# Side-chain changes in a minibinder for a GNAT family acetyltransferase

The target is a GNAT family acetyltransferase from Lachnospiraceae.

Target sequence: MIQRDDILSMEFLKKTEFTGSHQGMRYRLESVSREEGKVLLATVWPEPFNFVTTPEEKKQREEFTFDEDGVTDAVAWMNDRLFEDREQWQDSRRNWDQCLHLEV

Starting binder: MEELIEVLKELGLIEEFGISEEYLRELAEKEDPMGFFKYVVETARRSGKPARRVRMAELTLRYYFMEPGPESTRLEYVRRIN

Co-folded model of the target and the binder:
Amino acid sequence: MIQRDDILSMEFLKKTEFTGSHQGMRYRLESVSREEGKVLLATVWPEPFNFVTTPEEKKQREEFTFDEDGVTDAVAWMNDRLFEDREQWQDSRRNWDQCLHLEV
Amino acid sequence: MEELIEVLKELGLIEEFGISEEYLRELAEKEDPMGFFKYVVETARRSGKPARRVRMAELTLRYYFMEPGPESTRLEYVRRIN
């Protein structure tokens, strides 16, 4: 499971995005400015490619409060995605392993 | 992916490995980064070019597709290492 300790402090999240990976799922946490203040935006997508390269239809997003409670909720949400879509993540990881071992 | 094609042309990698620019644009248009990645790497491996050059093509593709960050930053790094 993804744990809060895997993720950078709120001080880092104020200044930069954080990207991680767990069991075939990549994830990104970032601050986004809305009219009424900052929110924490969580995005998940399958391995192996980066955020920009991955097609938007493969991305799932959810917004949370920009504080420690919001990070806790984001971690819980990401773990729910990890378990609910586990076949997709396992398939992505298998395909990535095959890509690394390209036999030519 | 279209900007990467232009950079690969600029760096001479398309010509060096005999890569089909037209096919790369097809892969980019249908948003197939895995196909794009595999095609370039397989073509470079079959090219008969020195192992050093093939590894550089592989690293170029890995960096562009897998490292986080803005596209302009990733493309600048790609230019620098080639």
């Amino acid at each position: 499971m993804i744990q809060r300790d895997d993720i950078l402090s709120m001080e880092f999240l104020k200044k930069t995005e954080f990207t991680g990976s767990h069991q075939g799922m990549r994830y990104r946490l970032e601050s986004v400015s809305r009219e009424e203040g900052k929110v924490l935006l969580a995005t998940v997508w399958p391995e192996p490619f980066n955020f920009v390269t991955t097609p938007e239809e493969k991305k799932q997003r959810e917004e949370f409060t920009f504080d420690e409670d919001g990070v806790t909720d984001a971690v819980a949400w990401m773990n729910d995605r990890l378990f609910e879509d586990r076949e997709q993540w396992q398939d992505s990881r298998r395909n990535w392993d095959q890509c690394l071992h390209l036999e030519v | 992916m279209e900007e990467l094609i232009e950079v690969l042309k600029e760096l001479g990698l398309i010509e060096e490995f005999g890569i089909s620019e037209e096919y790369l644009r097809e892969l980019a248009e249908k948003e197939d980064p895995m196909g794009f990645f595999k095609y370039v790497v397989e073509t470079a491996r079959r090219s008969g070019k020195p192992a050093r050059r093939v590894r550089m093509a592989e690293l170029t593709l890995r960096y562009y597709f897998m490292e986080p960050g803005p596209e302009s930053t990733r493309l600048e790094y790609v230019r620098r290492i080639n």

All structures and effects on binding are computed estimates that have not been tested experimentally.

## Trial 1

How do M to N at position 66 and R to L at position 74 alter the binder's interaction with the target?

Prediction: The interaction is greatly diminished relative to the reference, the best design so far (here, the starting binder). In the reference, binder M66 in helix 5 rests against target F49 and W96, while R74 in helix 6 only grazes the target. The variant has no reliable pose. Polar asparagine may suit that aromatic surface poorly, but neither change is isolated.

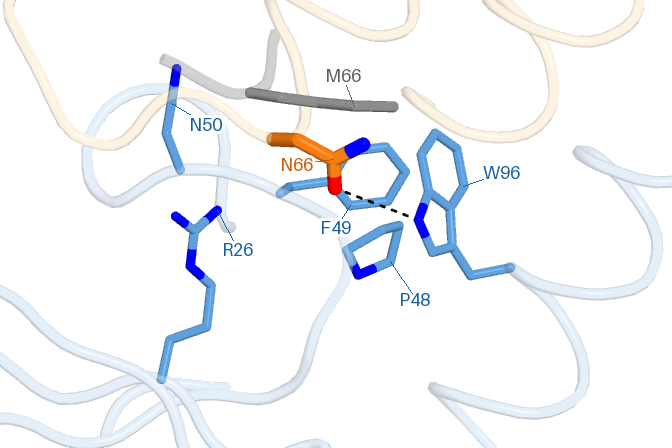
M to N at position 66 near target R26, F49 and W96, with the old side chain gray, the new one orange and target residues blue. Dashes in these pictures mark polar contacts in a single prediction; a bond that most other predictions lack is treated as absent in the text.

## Trial 2

Weaker or stronger: the binder with F to V at position 37?

Prediction: Weaker. Binder F37, in helix 4, only brushes target F49 and C99, yet with valine the model cannot place the binder confidently. The larger ring may support the binder's own packing beside the interface.

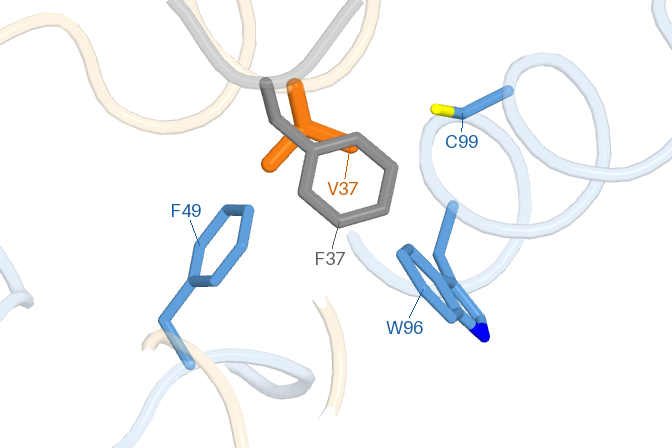
F to V at position 37, near target F49, W96 and C99.

## Trial 3

How would E to L at position 42, Y to F at position 64 and M to H at position 66 affect the interaction?

Prediction: They would weaken it greatly, leaving no dependable pose. Binder E42 has no lasting target contact, and Y64 bonds to target N50 through its backbone, which phenylalanine shares. Suspicion therefore falls on replacing flexible methionine with a rigid, polar ring, though the changes are not separated.

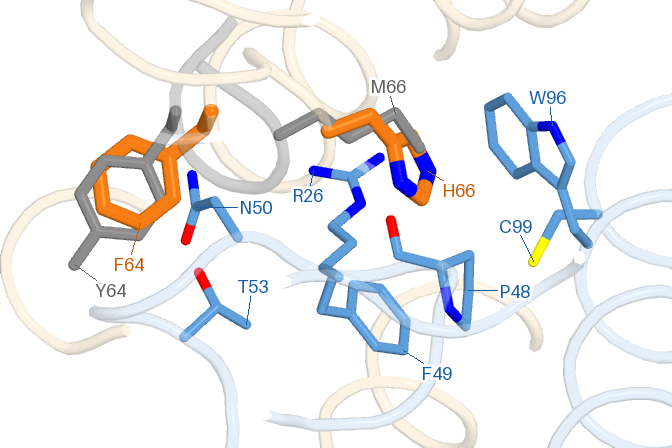
M to H at position 66 and Y to F at position 64, near target F49, N50 and W96.

## Trial 4

Is P to A at position 68 enhancing, neutral or detrimental for affinity?

Prediction: Roughly neutral, so the reference stays. Either residue in this binder loop lightly touches target T19 and N50, suggesting that the proline ring is dispensable. Elsewhere, binder R45 stops packing against target L102.

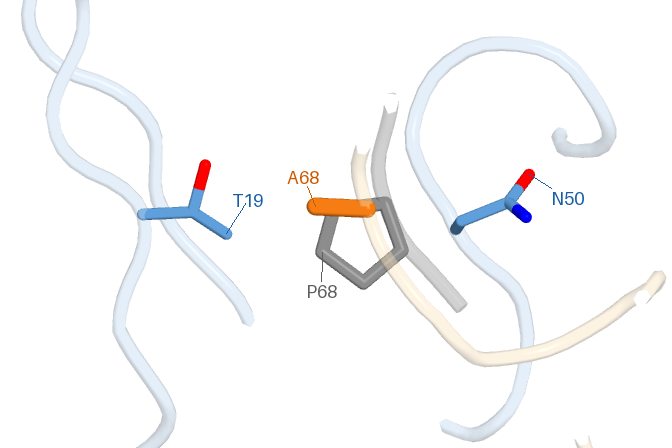
P to A at position 68, near target T19 and N50.

## Trial 5

How do E to D at position 31 and E to N at position 67 alter the interaction?

Prediction: They leave it about the same and are not kept. Both sit in binder loops. D31 settles against target P55, which E31 only grazed, and N67 preserves the backbone hydrogen bond to target N50. Binder K38 gains contact with target C99, while binder V41 loses target L102.

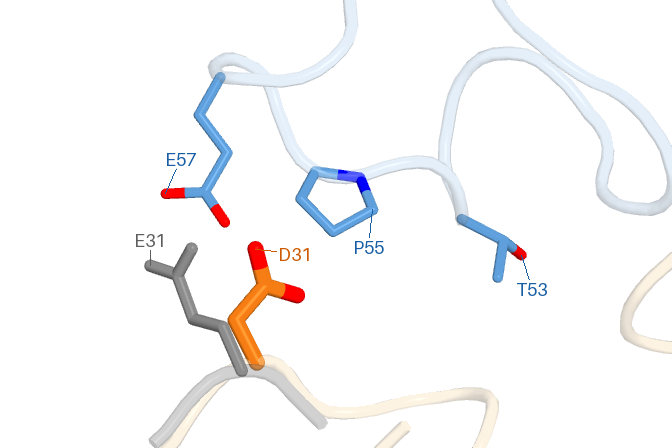
E to D at position 31, near target T53, P55 and E57.

## Trial 6

Weaker or stronger: the binder with E to L at position 31, E to S at position 42 and L to K at position 59?

Prediction: Stronger, and this becomes the reference. Binder L31 skims target P55 just as glutamate did. Positions 42 and 59, in helices 4 and 5, have no steady target contact before or after. The contacts do not explain the gain.

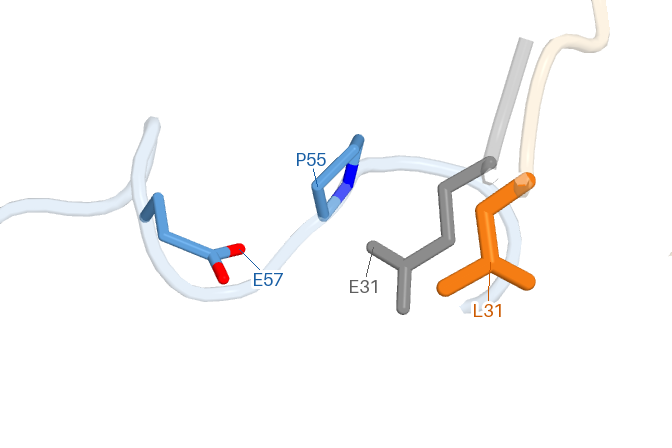
E to L at position 31, near target P55 and E57.

## Trial 7

How would R to E at position 74 affect the interaction?

Prediction: It would weaken it. Binder R74 lightly touches target N50 and V52, whereas glutamate makes no lasting contact. The pose shifts, and binder R45 now packs against target E103 and bonds to its backbone. The reversed charge may be unfavorable here.

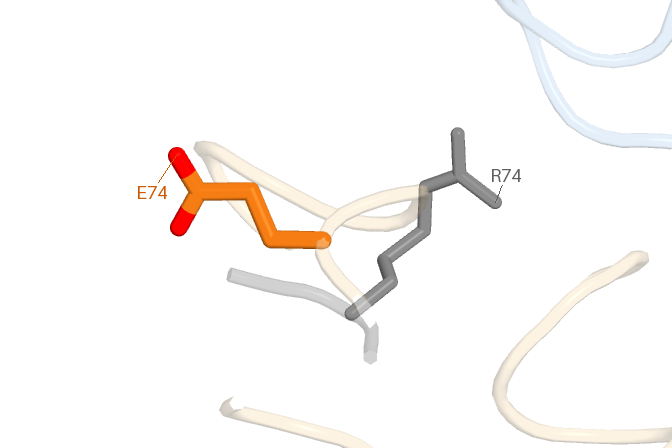
R to E at position 74, with the old binder overlaid on the new pose and no target residue close enough to draw.

## Trial 8

Are R to V at position 62 and E to Y at position 67 together enhancing, neutral or detrimental?

Prediction: Strongly detrimental, with no trustworthy pose. Binder R62 has no steady target contact, while the E67 backbone bonds to target N50. Asparagine preserved that bond earlier, so tyrosine's bulk may be the problem, but valine could also destabilize helix 5.

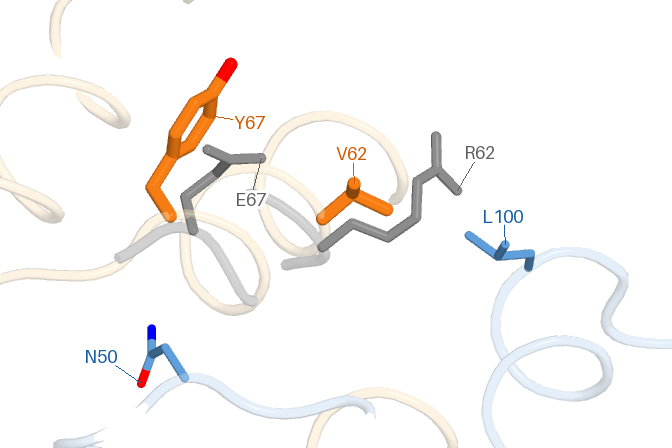
E to Y at position 67 and R to V at position 62, overlaid on the earlier pose near target N50 and L100.

## Trial 9

How does E to Q at position 71 alter the interaction?

Prediction: The interaction is diminished. The change removes a negative charge from binder helix 6, but neither residue holds a target contact, so the contacts offer no explanation.

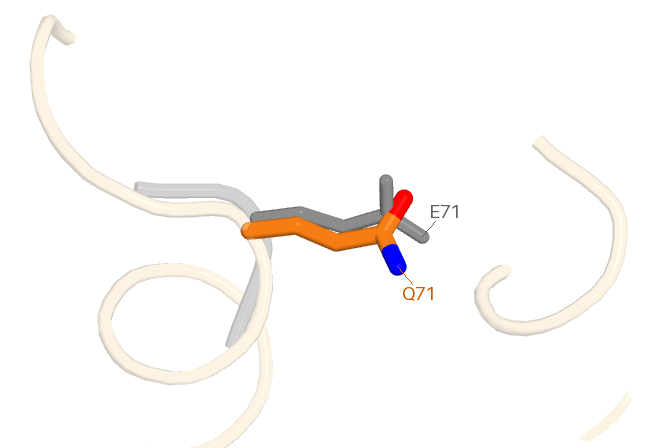
E to Q at position 71, with no target residue close enough to draw.

## Trial 10

Weaker or stronger: the binder with R to L at position 45, F to Y at position 65 and M to L at position 66?

Prediction: Much weaker, and the binder's placement becomes uncertain. In the reference, binder R45 bonds to the backbone of target L102, F65 lies against target F49 and T53, and M66 meets target P48, F49 and W96. Losing arginine's hydrogen-bond donors, adding a hydroxyl or introducing a branch could each be responsible.

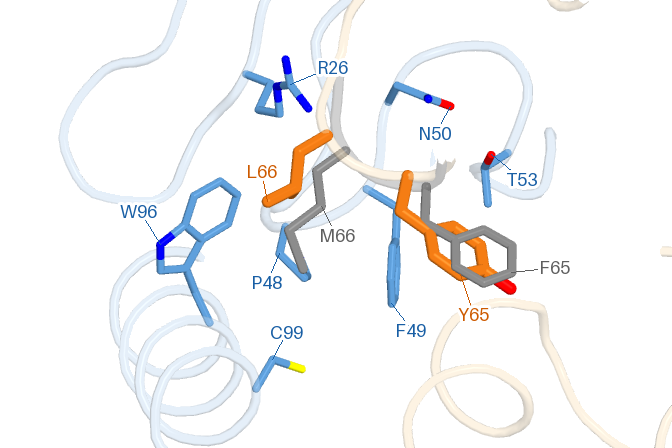
M to L at position 66 and F to Y at position 65, overlaid on the earlier pose near target F49, T53 and W96.

## Trial 11

How would L to K at position 11 and L to E at position 31 affect the interaction?

Prediction: They would strengthen it, and both enter the reference. Binder position 11, in helix 1, stays clear of the target. The restored E31 loses leucine's faint contact with target P55, while binder M34 regains packing against target P48. Charged residues may suit these positions better, but neither change can be credited alone.

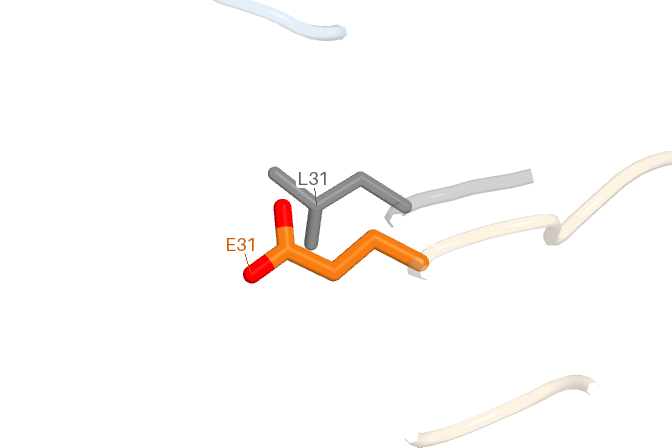
L to E at position 31, with no target residue close enough to draw.

## Trial 12

Are R to L at position 45 and M to G at position 66 together enhancing, neutral or detrimental?

Prediction: Strongly detrimental, with no convincing pose. In this reference, binder R45 bonds to the backbone of target L100, and M66 packs against target P48 and W96. Leucine cannot make that side-chain bond and glycine has no side chain to pack, so either loss could matter.

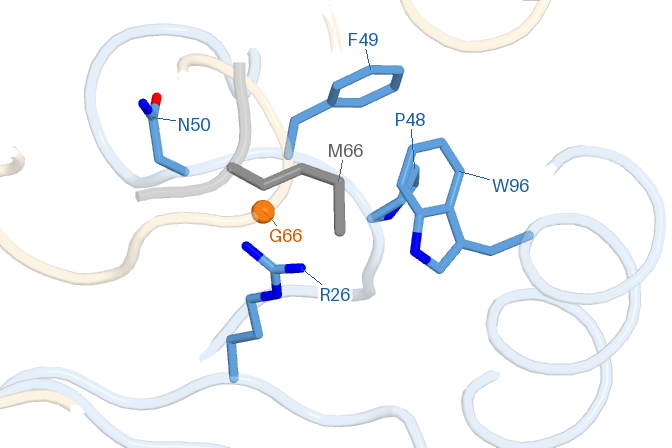
M to G at position 66, near target P48, F49 and W96.

## Trial 13

How does M to W at position 66 alter the interaction?

Prediction: The interaction is greatly diminished, and no reliable pose remains. This isolated change shows that hydrophobicity alone is insufficient. Tryptophan's broad, rigid rings probably cannot fit where slender methionine meets target P48 and W96.

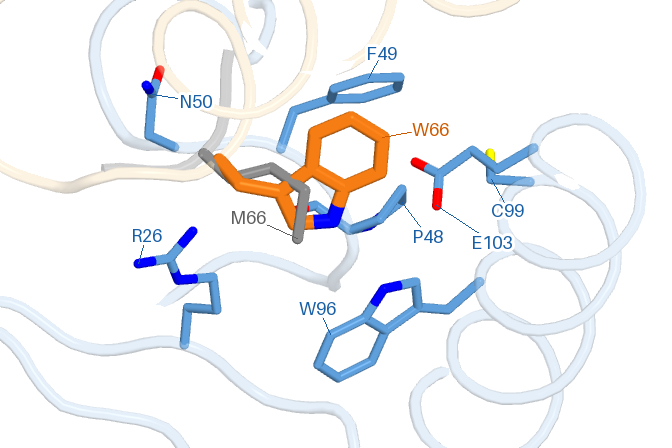
M to W at position 66, near target P48, F49 and W96.

## Trial 14

Weaker or stronger: the binder with V to K at position 41, R to K at position 52 and M to P at position 66?

Prediction: Much weaker, with the pose unresolved. Binder V41 and R52 have no steady target contacts in the reference. Proline is the likeliest cause, since it lacks methionine's reach toward target W96 and could distort helix 5, but it is not tested alone.

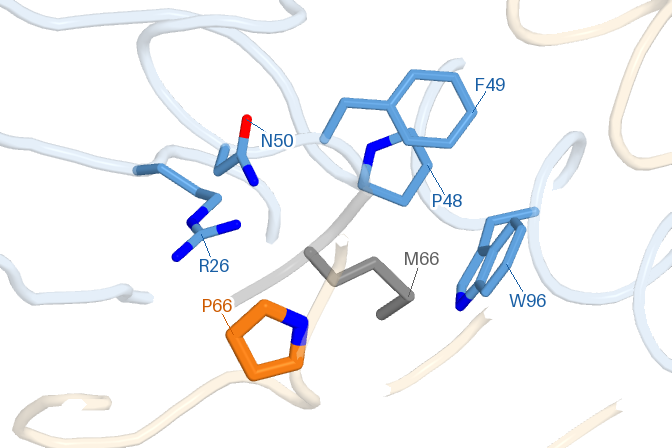
M to P at position 66, overlaid on the earlier pose near target R26, P48 and W96.

## Trial 15

How would F to Y at position 65 affect the interaction?

Prediction: It would weaken it greatly. Binder F65 packs against target F49 and T53 while its backbone bonds to target N50. With tyrosine, the model finds no secure placement. The added hydroxyl may crowd the site or be buried without a partner.

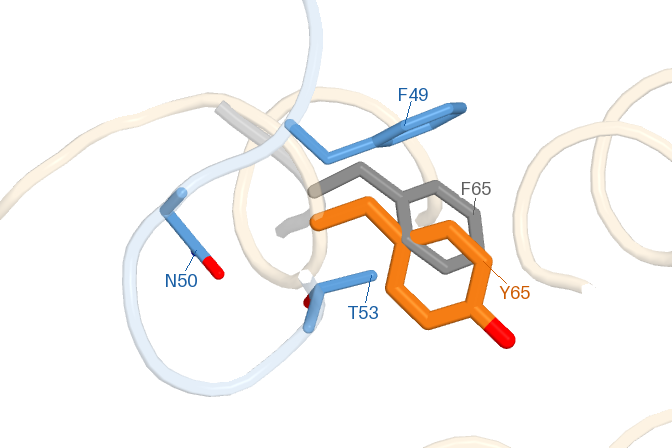
F to Y at position 65, near target F49, N50 and T53.

## Trial 16

Are K to R at position 38, F to M at position 65 and R to L at position 74 together enhancing, neutral or detrimental?

Prediction: About neutral, so the reference stays. Binder M65 retains phenylalanine's contacts and adds a backbone hydrogen bond to target T53, suggesting that a ring is unnecessary. Binder R38 touches target L102 as well as C99, while L74 loses arginine's light contacts. The pose shifts, bringing binder E31 and P33 against target P55, and binder F37 against target F49. Gains and losses may cancel.

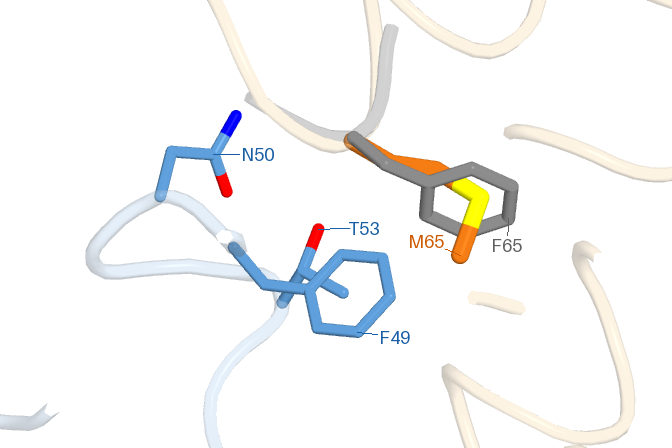
F to M at position 65, near target F49, N50 and T53.

## Trial 17

How do R to T at position 45 and M to R at position 66 alter the interaction?

Prediction: The interaction is greatly diminished, with no credible pose. Threonine is probably too short to keep binder R45's bond to target L100. Arginine at 66 would bring charge to the nonpolar contact with target P48 and W96. Their separate effects are unknown.

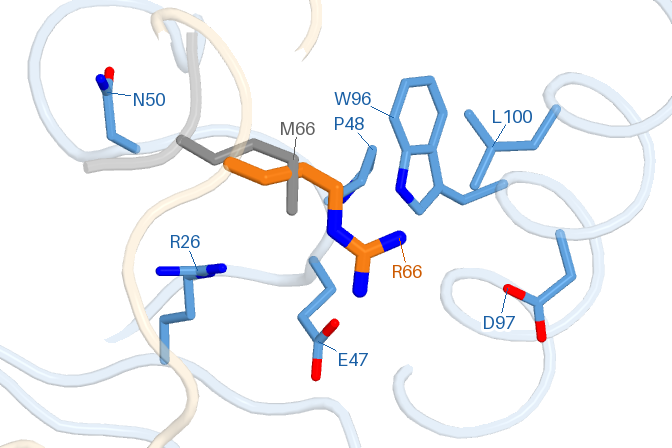
M to R at position 66, near target R26, P48 and W96.

## Trial 18

Weaker or stronger: the binder with F to L at position 65?

Prediction: Much stronger, and this becomes the reference. Binder L65 keeps the packing against target F49 and T53 and the backbone bonds to N50, adding a backbone bond to T53. Compact leucine may let helix 5 seat better. M65 also made that bond in a neutral combination, so the bond alone may not explain the gain.

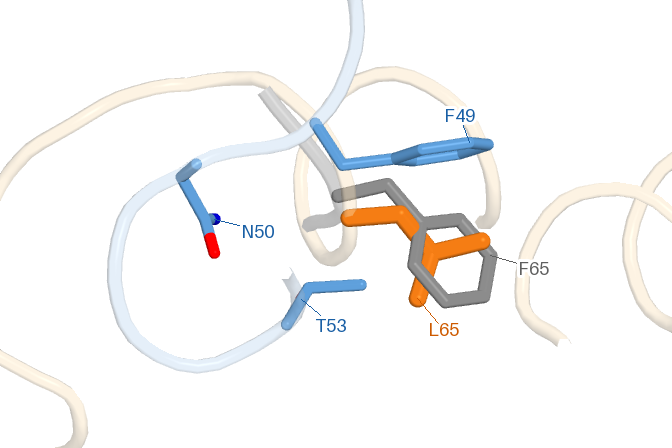
F to L at position 65, near target F49, N50 and T53.

## What the predictions favor

The best design comes from trial 18 and is predicted to bind much better than the start. It carries L to K at position 11, E to S at position 42, L to K at position 59 and F to L at position 65.

Final binder: MEELIEVLKEKGLIEEFGISEEYLRELAEKEDPMGFFKYVVSTARRSGKPARRVRMAEKTLRYYLMEPGPESTRLEYVRRIN

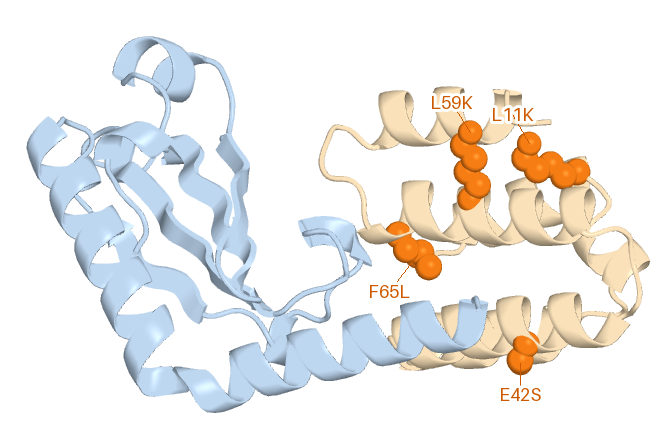
The final complex, with the target pale blue, the binder pale orange and side chains that differ from the start as orange spheres.

The modeled interface centers on the target loop containing P48, F49 and N50, together with nearby T53 and W96. Binder P33 and M34 supply nonpolar packing, while the backbone of binder residues 64 to 67 hydrogen-bonds to target N50, R26 and T53.

The predictions favor a compact hydrophobic residue at binder position 65, with leucine best among those tried, and disfavor tyrosine. At 66 they favor flexible, nonpolar methionine: every variant replacing it fares much worse, although only tryptophan is tested alone. They also favor keeping the large ring of binder F37, retaining E71 and avoiding glutamate at 74. Binder R45, which packs against target E103 in the final model, is worth keeping provisionally, since it is never changed alone. Loop position 68 is more forgiving, accepting either proline or alanine.